A glutamate in a loop of the target, hydrogen-bonded to the backbone of a nanobody's CDR3, was the most distinctive residue of this site. The target was a DUF4258 domain-containing protein from Methanococcoides, possibly a single domain of it. All structures and outcomes here were computed, so statements about binding describe predicted interface quality and have not been tested by experiment.

Target sequence: MNIKEFQELLSSIEIYDLIFTDHFKMRVEGRELKQFADIDQLHAILTTEVPKGIVNQEDNKFKIIYGINDKYDAILICAVRSESPVRISLITCIKQEANRRVK

Starting nanobody (VHH) sequence: QVQLQESGGGLVQAGGSLRLSCAASGRTSSINTMGWFRQAPGKEREFVAAINGRGSYTKYVDSVKGRFTISRDNSKNTVYLEMNSLKPEDTAVYYCGASSGILLFLSDLDDDYYWGQGTQVTVSS

The predicted pose of the binder on its target:
């Protein structure tokens, strides 16, 4: 799927469409990204917030960029495992300096 | 640069209503979250309300829930605060804030926002 189709998919997802593991939760807590450790907050971010950008890394793998503040972004990596039914795997999230260009 | 201009403050009796406006100009494409803070004399600036870039999610301090409503008009780059059932305790300078960050990451700390000059709200008994 292309980026536009992926954005439309995100706007209508349900919590049960997300593969949210204890491993992912522990990883994001350790990176000062606690908002992604709560599935309700993560779902709200995915469905309501406007990202700075989305990059398709592979056919089914996406990098979503959210602004934290003027200095930092949160980079969420996820994969679409299935479209029927919808299954989205939450792979990792990292904190990155916002003024960095594509590198 | 983003410039923020508040308006709509004034003197009102307890139980009354006011509507604050804040227009953004300059590099408005970098704005995501907008909000309102207030500072009473001799006190620290405190969070009042915020609204996300799409206008679909809002956050309020507990003391104003059910009385204040935040909204935005993105075609005008303007955020509003409708204040109802005003109390003397609401007396403060009200500041408009803007941030490039998403609301769900932002804290109540003012170092995450750019500020306007403020507008005075005075609620008399």
């Amino acid at each position: 799927m292309n980026i536009k189709e992926f954005q439309e998919l995100l706007s209508s997802i349900e919590i049960y469409d997300l593969i949210f593991t204890d491993h992912f939760k522990m990883r994001v807590e350790g990176r000062e990204l606690k908002q992604f450790a709560d599935i309700d907050q993560l779902h709200a971010i995915l469905t309501t917030e406007v990202p700075k950008g989305i990059v398709n890394q592979e056919d089914n793998k996406f990098k979503i960029i959210y602004g934290i503040n003027d200095k930092y972004d949160a980079i969420l990596i996820c994969a679409v495992r299935s479209e029927s039914p919808v299954r989205i795997s939450l792979i990792t999230c990292i904190k990155q300096e916002a003024n960095r260009r594509v590198k | 640069q983003v410039q923020l201009q508040e308006s709509g403050g004034g003197l009102v009796q307890a139980g009354g209503s006011l509507r604050l406006s804040c227009a953004a100009s300059g590099r408005t494409s970098s704005i995501n979250t907008m909000g309102w803070f207030r500072q009473a004399p001799g006190k620290e600036r405190e969070f009042v309300a915020a609204i996300n870039g799409r206008g679909s999610y809002t956050k309020y301090v507990d003391s104003v829930k059910g009385r204040f409503t935040i909204s935005r008009d993105n075609s005008k780059n303007t955020v509003y605060l409708e204040m109802n059932s005003l109390k003397p305790e609401d007396t403060a300078v009200y500041y408009c804030g803007a941030s490039s960050g998403i609301l769900l990451f932002l804290s109540d700390l003012d170092d995450d926002y750019y500020w306007g000059q403020g507008t005075q709200v005075t609620v008399s008994s």

Numbering ran sequentially along each chain, without an antibody scheme, and all substitutions were in the binder. At the start, the binder's L103 and L104 made the backbone hydrogen bonds to that glutamate, E49. Its I102, L104 and F105 lay against a largely hydrophobic target surface that included F36, A44, I45, Y66 and I68. CDR1 and CDR2 hydrogen-bonded to the target backbone at V50 and T48, while the binder's S100 and Y114 bonded to the target's D70. The starting design served as the first running best.

## Round 1: positions 101 and 112

Changing G to L at position 101 and D to H at position 112, both in CDR3, gave a poorer predicted binder. G101 had grazed the target's G67, I68 and N69, and D112 had grazed N69. The variant could not be placed with confidence. Leucine may have crowded a spot suited to glycine, but the two effects were not separable.

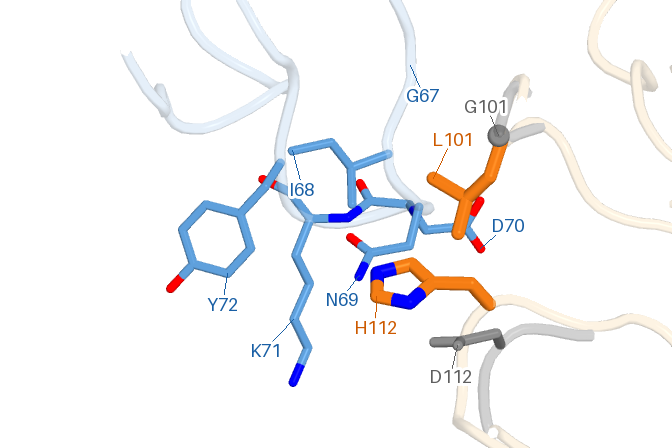
G to L at position 101 and D to H at position 112, overlaid on the earlier pose near target G67 to Y72, with old side chains gray, new ones orange and target residues blue. These views use one predicted model apiece and draw its polar contacts as dashes; the text counts only contacts that most of the models share.

## Round 2: position 57

With Y to M at position 57, in CDR2, the modelled interaction got weaker. The tyrosine had only brushed the target's T48, and the methionine variant had no reliable pose. So slight an original contact did not explain the decline.

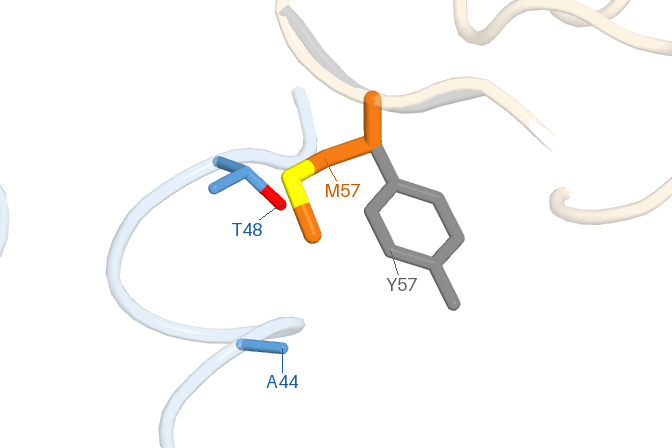
Y to M at position 57, overlaid on the earlier pose beside target A44 and T48.

## Round 3: positions 101 and 102

Pairing G to L at position 101 with I to F at position 102 weakened the modelled interaction. I102 had nestled against the target's I45, E49 and Y66 and shared a backbone hydrogen bond with G67. No dependable pose remained. Enlarging neighboring CDR3 residues may have obstructed this close backbone approach, though neither substitution was tested alone.

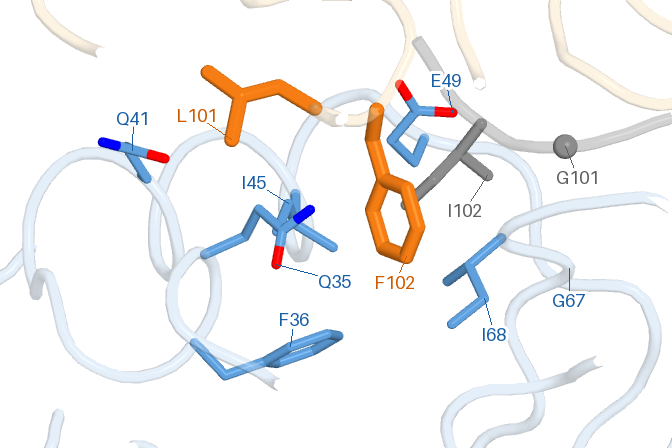
I to F at position 102 and G to L at position 101, with target residues including I45, E49 and G67.

## Round 4: positions 52 and 53

A poorer predicted binder came from N to Y at position 52 with G to Y at position 53. In CDR2, N52 had hydrogen-bonded to the target backbone at T48, whereas G53 had no consistent contact. The variant's placement was uncertain. The aromatic rings may have been too bulky here, or losing the asparagine's bond may have been enough.

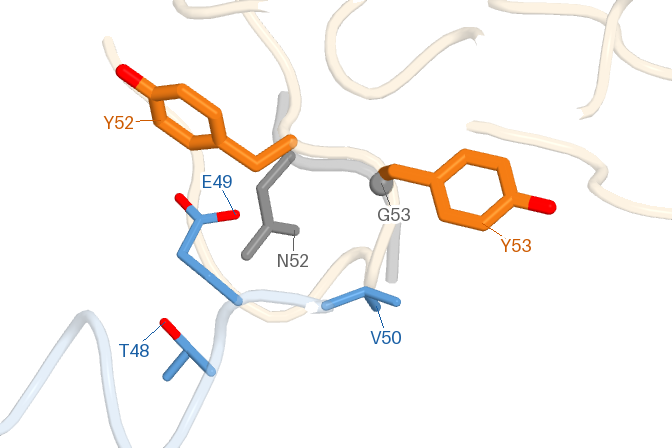
N to Y at position 52 and G to Y at position 53, overlaid on the earlier pose near target T48, E49 and V50.

## Round 5: position 106

Substituting L to R at position 106 made the modelled interaction weaker. This CDR3 leucine had lightly touched the target's I68, and the arginine variant did not settle into a clear pose. Leucine may have helped shape the loop, a role that its sparse target contact would not reveal.

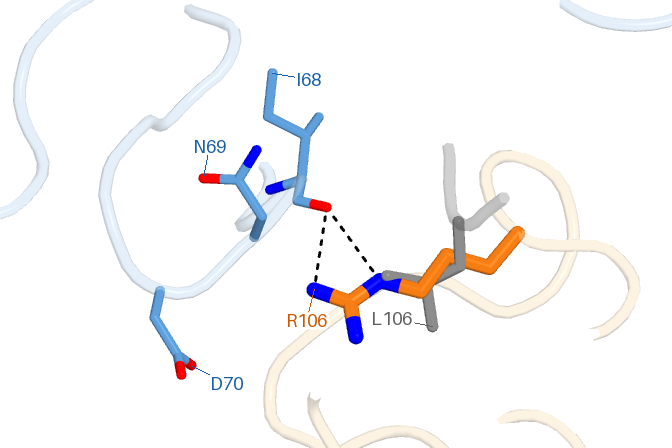
L to R at position 106, with target I68, N69 and D70.

## Round 6: positions 99 and 112

Together, S to T at position 99 and D to Q at position 112 produced a better predicted binder. In CDR3, S99 had lacked a steady contact, while T99 grazed the target's D70. Position 112 shifted its light touch from N69 to D70, and the binder's R54 gained packing against the target's T48. Removing a negative charge near D70 plausibly eased repulsion, but credit belonged to the pair. Both substitutions entered the running best.

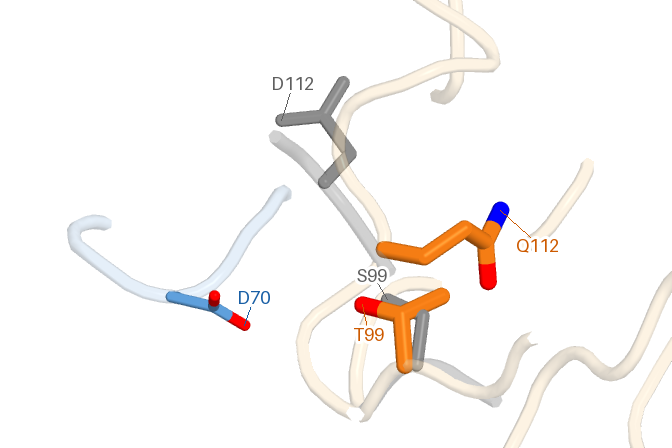
D to Q at position 112 and S to T at position 99 near target D70, with the old binder overlaid on the new pose.

## Round 7: position 103

After L to K at position 103, the modelled interaction got much weaker. L103 had hydrogen-bonded through its backbone to the target's E49, and the lysine variant had no trustworthy pose. Lysine has the same backbone and a charge that might seem suited to glutamate, so the leucine side chain probably mattered indirectly, perhaps by holding CDR3 in shape.

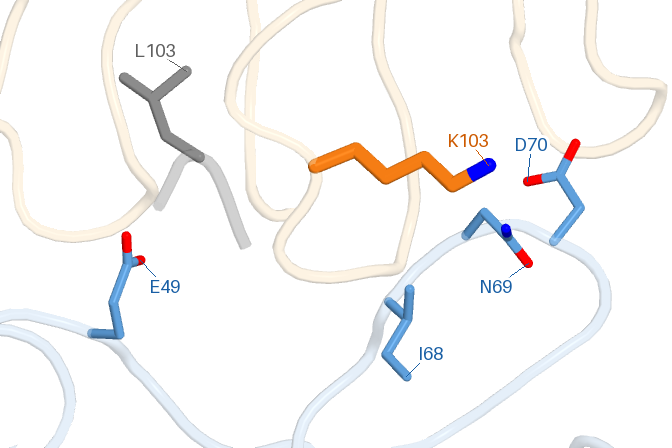
L to K at position 103, overlaid on the earlier pose with target E49, I68, N69 and D70.

## Round 8: position 106

The substitution L to V at position 106 yielded a poorer predicted binder. Leucine's marginal contact with the target's I68 gave way to an unresolved pose. Since hydrophobic valine and charged arginine both fell short, leucine's particular length and shape may have mattered.

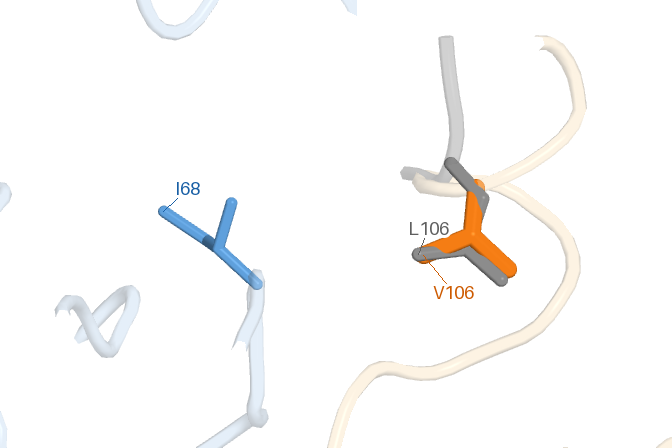
L to V at position 106, beside target I68.

## Round 9: position 113

The modelled interaction weakened with Y to W at position 113, in CDR3. Tyrosine had skimmed the target's D70, but tryptophan kept no steady contact. Packing was also lost between binder R54 and target T48, and between binder F105 and target I45, a contact present in the running best. The larger ring may have shifted how the nanobody sat.

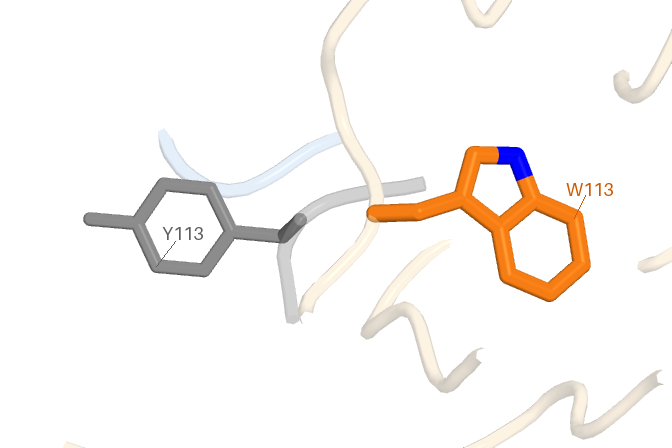
Y to W at position 113, with the old binder overlaid on the new pose and no target residue close enough to draw.

## Round 10: position 52

On its own, N to H at position 52 gave a much poorer predicted binder. Asparagine had bonded to the target backbone at T48, whereas the histidine variant could not be reliably positioned. Histidine can also form hydrogen bonds, but its ring presumably could not match the geometry of the small amide.

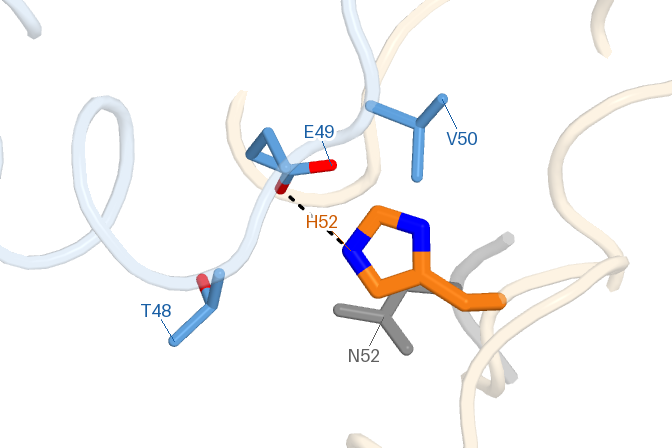
N to H at position 52, with target T48, E49 and V50.

## Round 11: position 52

With N to I at position 52, the modelled interaction became far weaker. Isoleucine had no polar side-chain group to offer the target backbone at T48, and no convincing pose emerged. Alongside the histidine and tyrosine variants, this suggested that the position needed both asparagine's compactness and its hydrogen bonding.

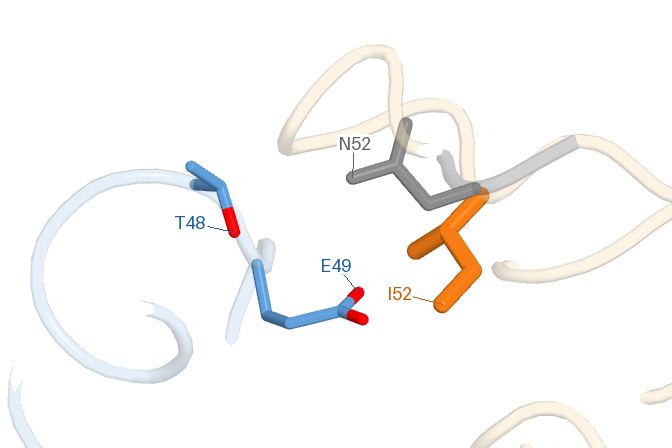
N to I at position 52, overlaid on the earlier pose beside target T48 and E49.

## Round 12: position 103

Changing L to S at position 103 left a far poorer predicted binder. Without a credible pose, the backbone bond to the target's E49 could no longer be established. Small serine and long lysine both lacked leucine's branched hydrophobic bulk, which may have supported the loop that presented this bond.

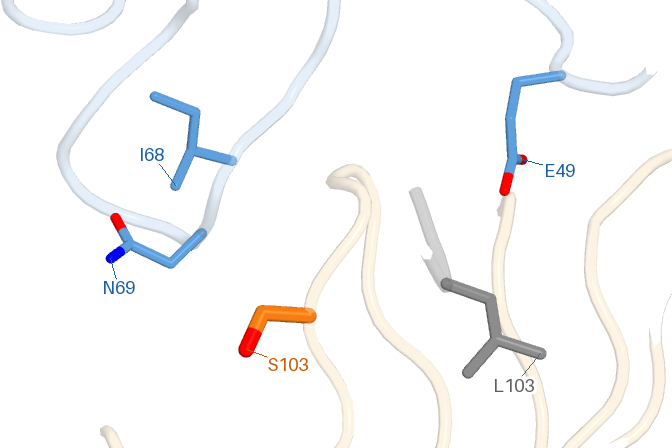
L to S at position 103, overlaid on the earlier pose with target E49, I68 and N69.

## Round 13: position 57

Made in the design carrying T99 and Q112, Y to M at position 57 strengthened the modelled interaction. Tyrosine had no steady contact in this background, whereas methionine packed against the target's T48. The binder's Y114 gained packing on target D70, although its F105 lost packing on target I45.

Flexible methionine may have fitted around the threonine's methyl group. The same substitution had lowered predicted binding in round 2, however, so any benefit apparently depended on the background or on variability in the predictions. M57 joined the running best.

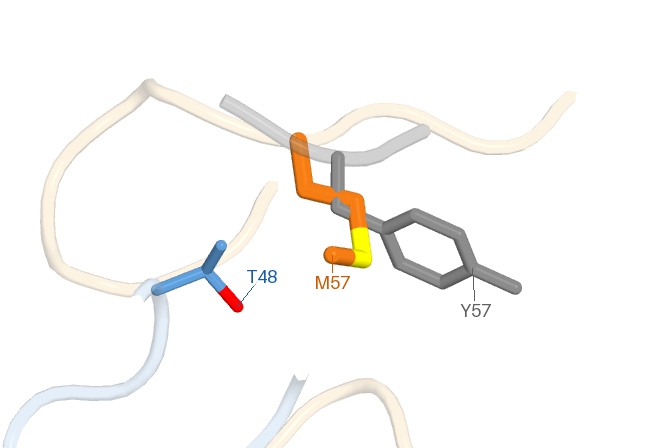
Y to M at position 57, beside target T48.

## Round 14: position 113

Substituting Y to K at position 113 left the modelled interaction about unchanged. Tyrosine had by then no consistent contact, while lysine lay against the target's oppositely charged D70. However, the binder's Q112 and Y114 lost their packing on target N69 and D70, respectively. The gain and losses may have cancelled, and the running best kept Y113.

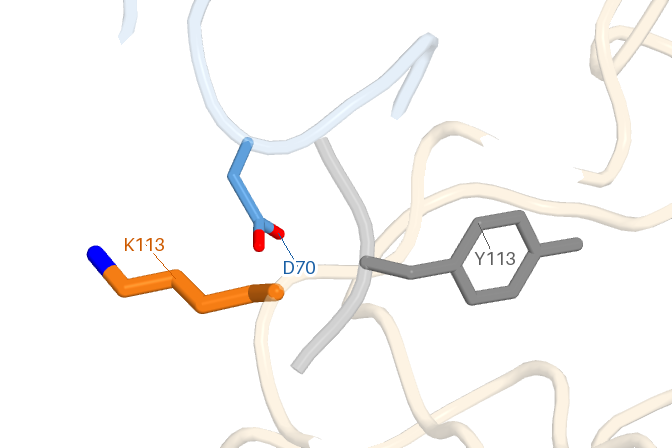
Y to K at position 113, beside target D70.

## Round 15: positions 102 and 105

Combining I to V at position 102 with F to Y at position 105 weakened the modelled interaction sharply. I102 had lain against the target's I45, E49 and Y66, and F105 against Q35, F36, I68 and A74. The variant's pose was indeterminate. Valine may have left a gap, or tyrosine may have pushed a hydroxyl into a mostly nonpolar patch; either or both could have been responsible.

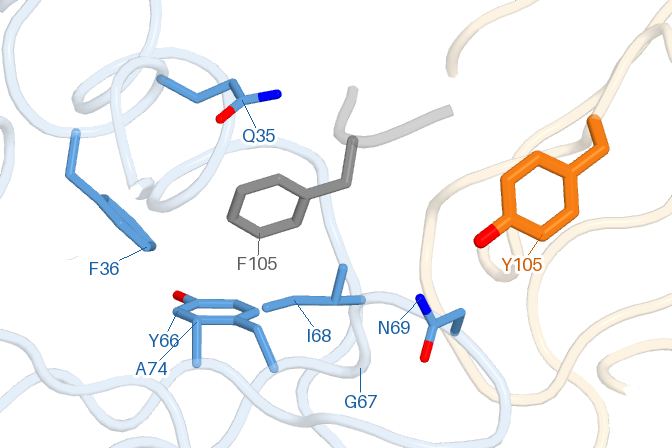
F to Y at position 105, overlaid on the earlier pose with target residues including Q35, F36, I68 and A74.

## Round 16: positions 100 and 101

A much poorer predicted binder resulted from S to F at position 100 with G to S at position 101. S100 had been hydrogen-bonding to the target's D70 and the backbone of N69, while G101 skirted G67 to N69. No secure pose was found. Phenylalanine removed the bonding hydroxyl, and serine may have restricted the loop. Every variant lacking G101 had fared worse, but always with a second substitution.

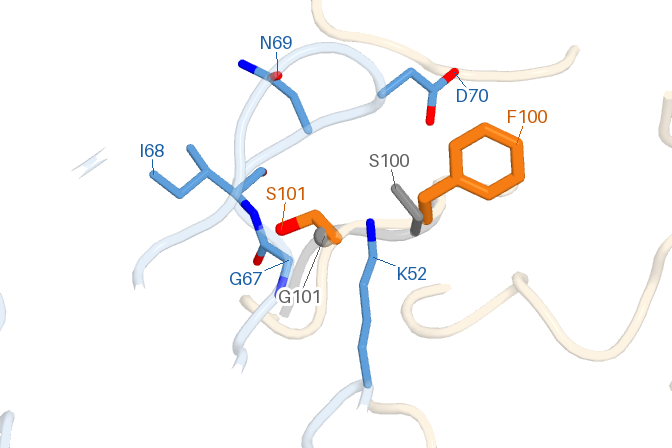
S to F at position 100 and G to S at position 101, overlaid on the earlier pose with target K52 and G67 to D70.

## Round 17: position 105

With F to L at position 105, the design became a better predicted binder. Leucine kept the contacts with the target's Q35, F36 and I68, and exchanged A74 for I45. Elsewhere, binder Y114 lost its packing on target D70. The patch apparently did not require an aromatic ring, and a smaller aliphatic side chain may have fitted it more closely. L105 was carried into the running best.

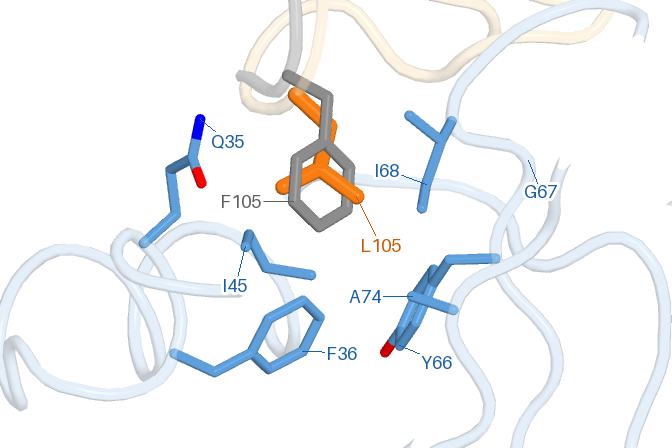
F to L at position 105, with target residues including Q35, F36, I45, I68 and A74.

## Round 18: position 32

The modelled interaction got weaker with N to W at position 32, in CDR1. Asparagine had hydrogen-bonded to the target backbone at V50, whereas tryptophan made no lasting contact. The binder's I31 gained packing on V50, but its S100 lost the bond to the target backbone at N69. The added packing apparently did not repay the lost hydrogen bonds.

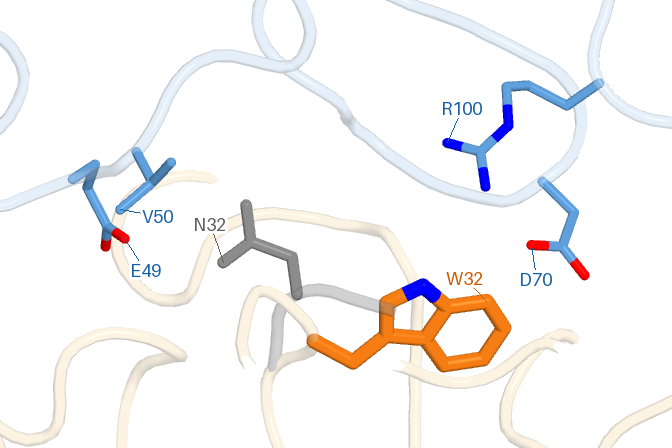
N to W at position 32, with the target's E49, V50, D70 and R100.

## The resulting design

The overall best came from round 17 and carried M57, T99, L105 and Q112. It was a far better predicted binder than the starting design, although confidence in its modelled interface was only moderate.

Final sequence: QVQLQESGGGLVQAGGSLRLSCAASGRTSSINTMGWFRQAPGKEREFVAAINGRGSMTKYVDSVKGRFTISRDNSKNTVYLEMNSLKPEDTAVYYCGATSGILLLLSDLDDQYYWGQGTQVTVSS

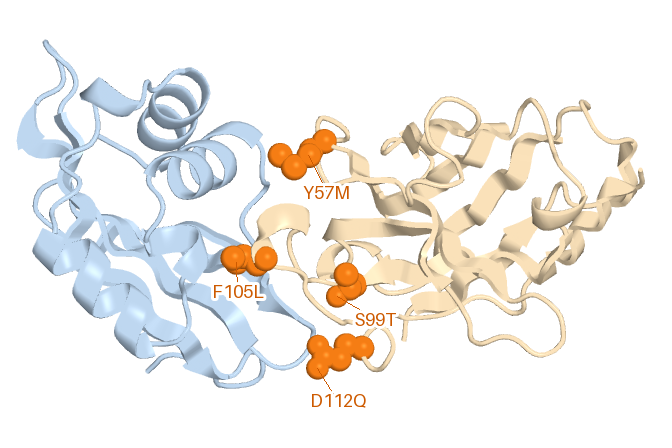
The whole final complex, with the target pale blue, the binder pale orange and side chains differing from the start as orange spheres.

The predictions favored a hydrophobic CDR3 segment at binder positions 102 to 105. I102, L104 and L105 together covered the target's Q35, F36, A44, I45, Y66 and I68, while the segment's backbone bonded to E49 and G67. Leucine was preferred to phenylalanine at 105, and was also favored at 103 and 106 despite little direct packing there.

Around this core, the predictions favored small polar side chains that reached the target backbone: binder N32 to V50, N52 and S56 to T48, and S100 to N69. The binder's R54 bonded to the backbone of T47 and packed on T48 and V50, while M57 helped only in the later background. Neutral Q112, introduced with T99, ended up hydrogen-bonded to the target's N69.

The predictions disfavored replacing the binder's N52, putting polar residues at 103, shortening or charging 106, and placing tryptophan at 32 or 113. Paired substitutions also argued, less directly, against enlarging G101 or resizing I102.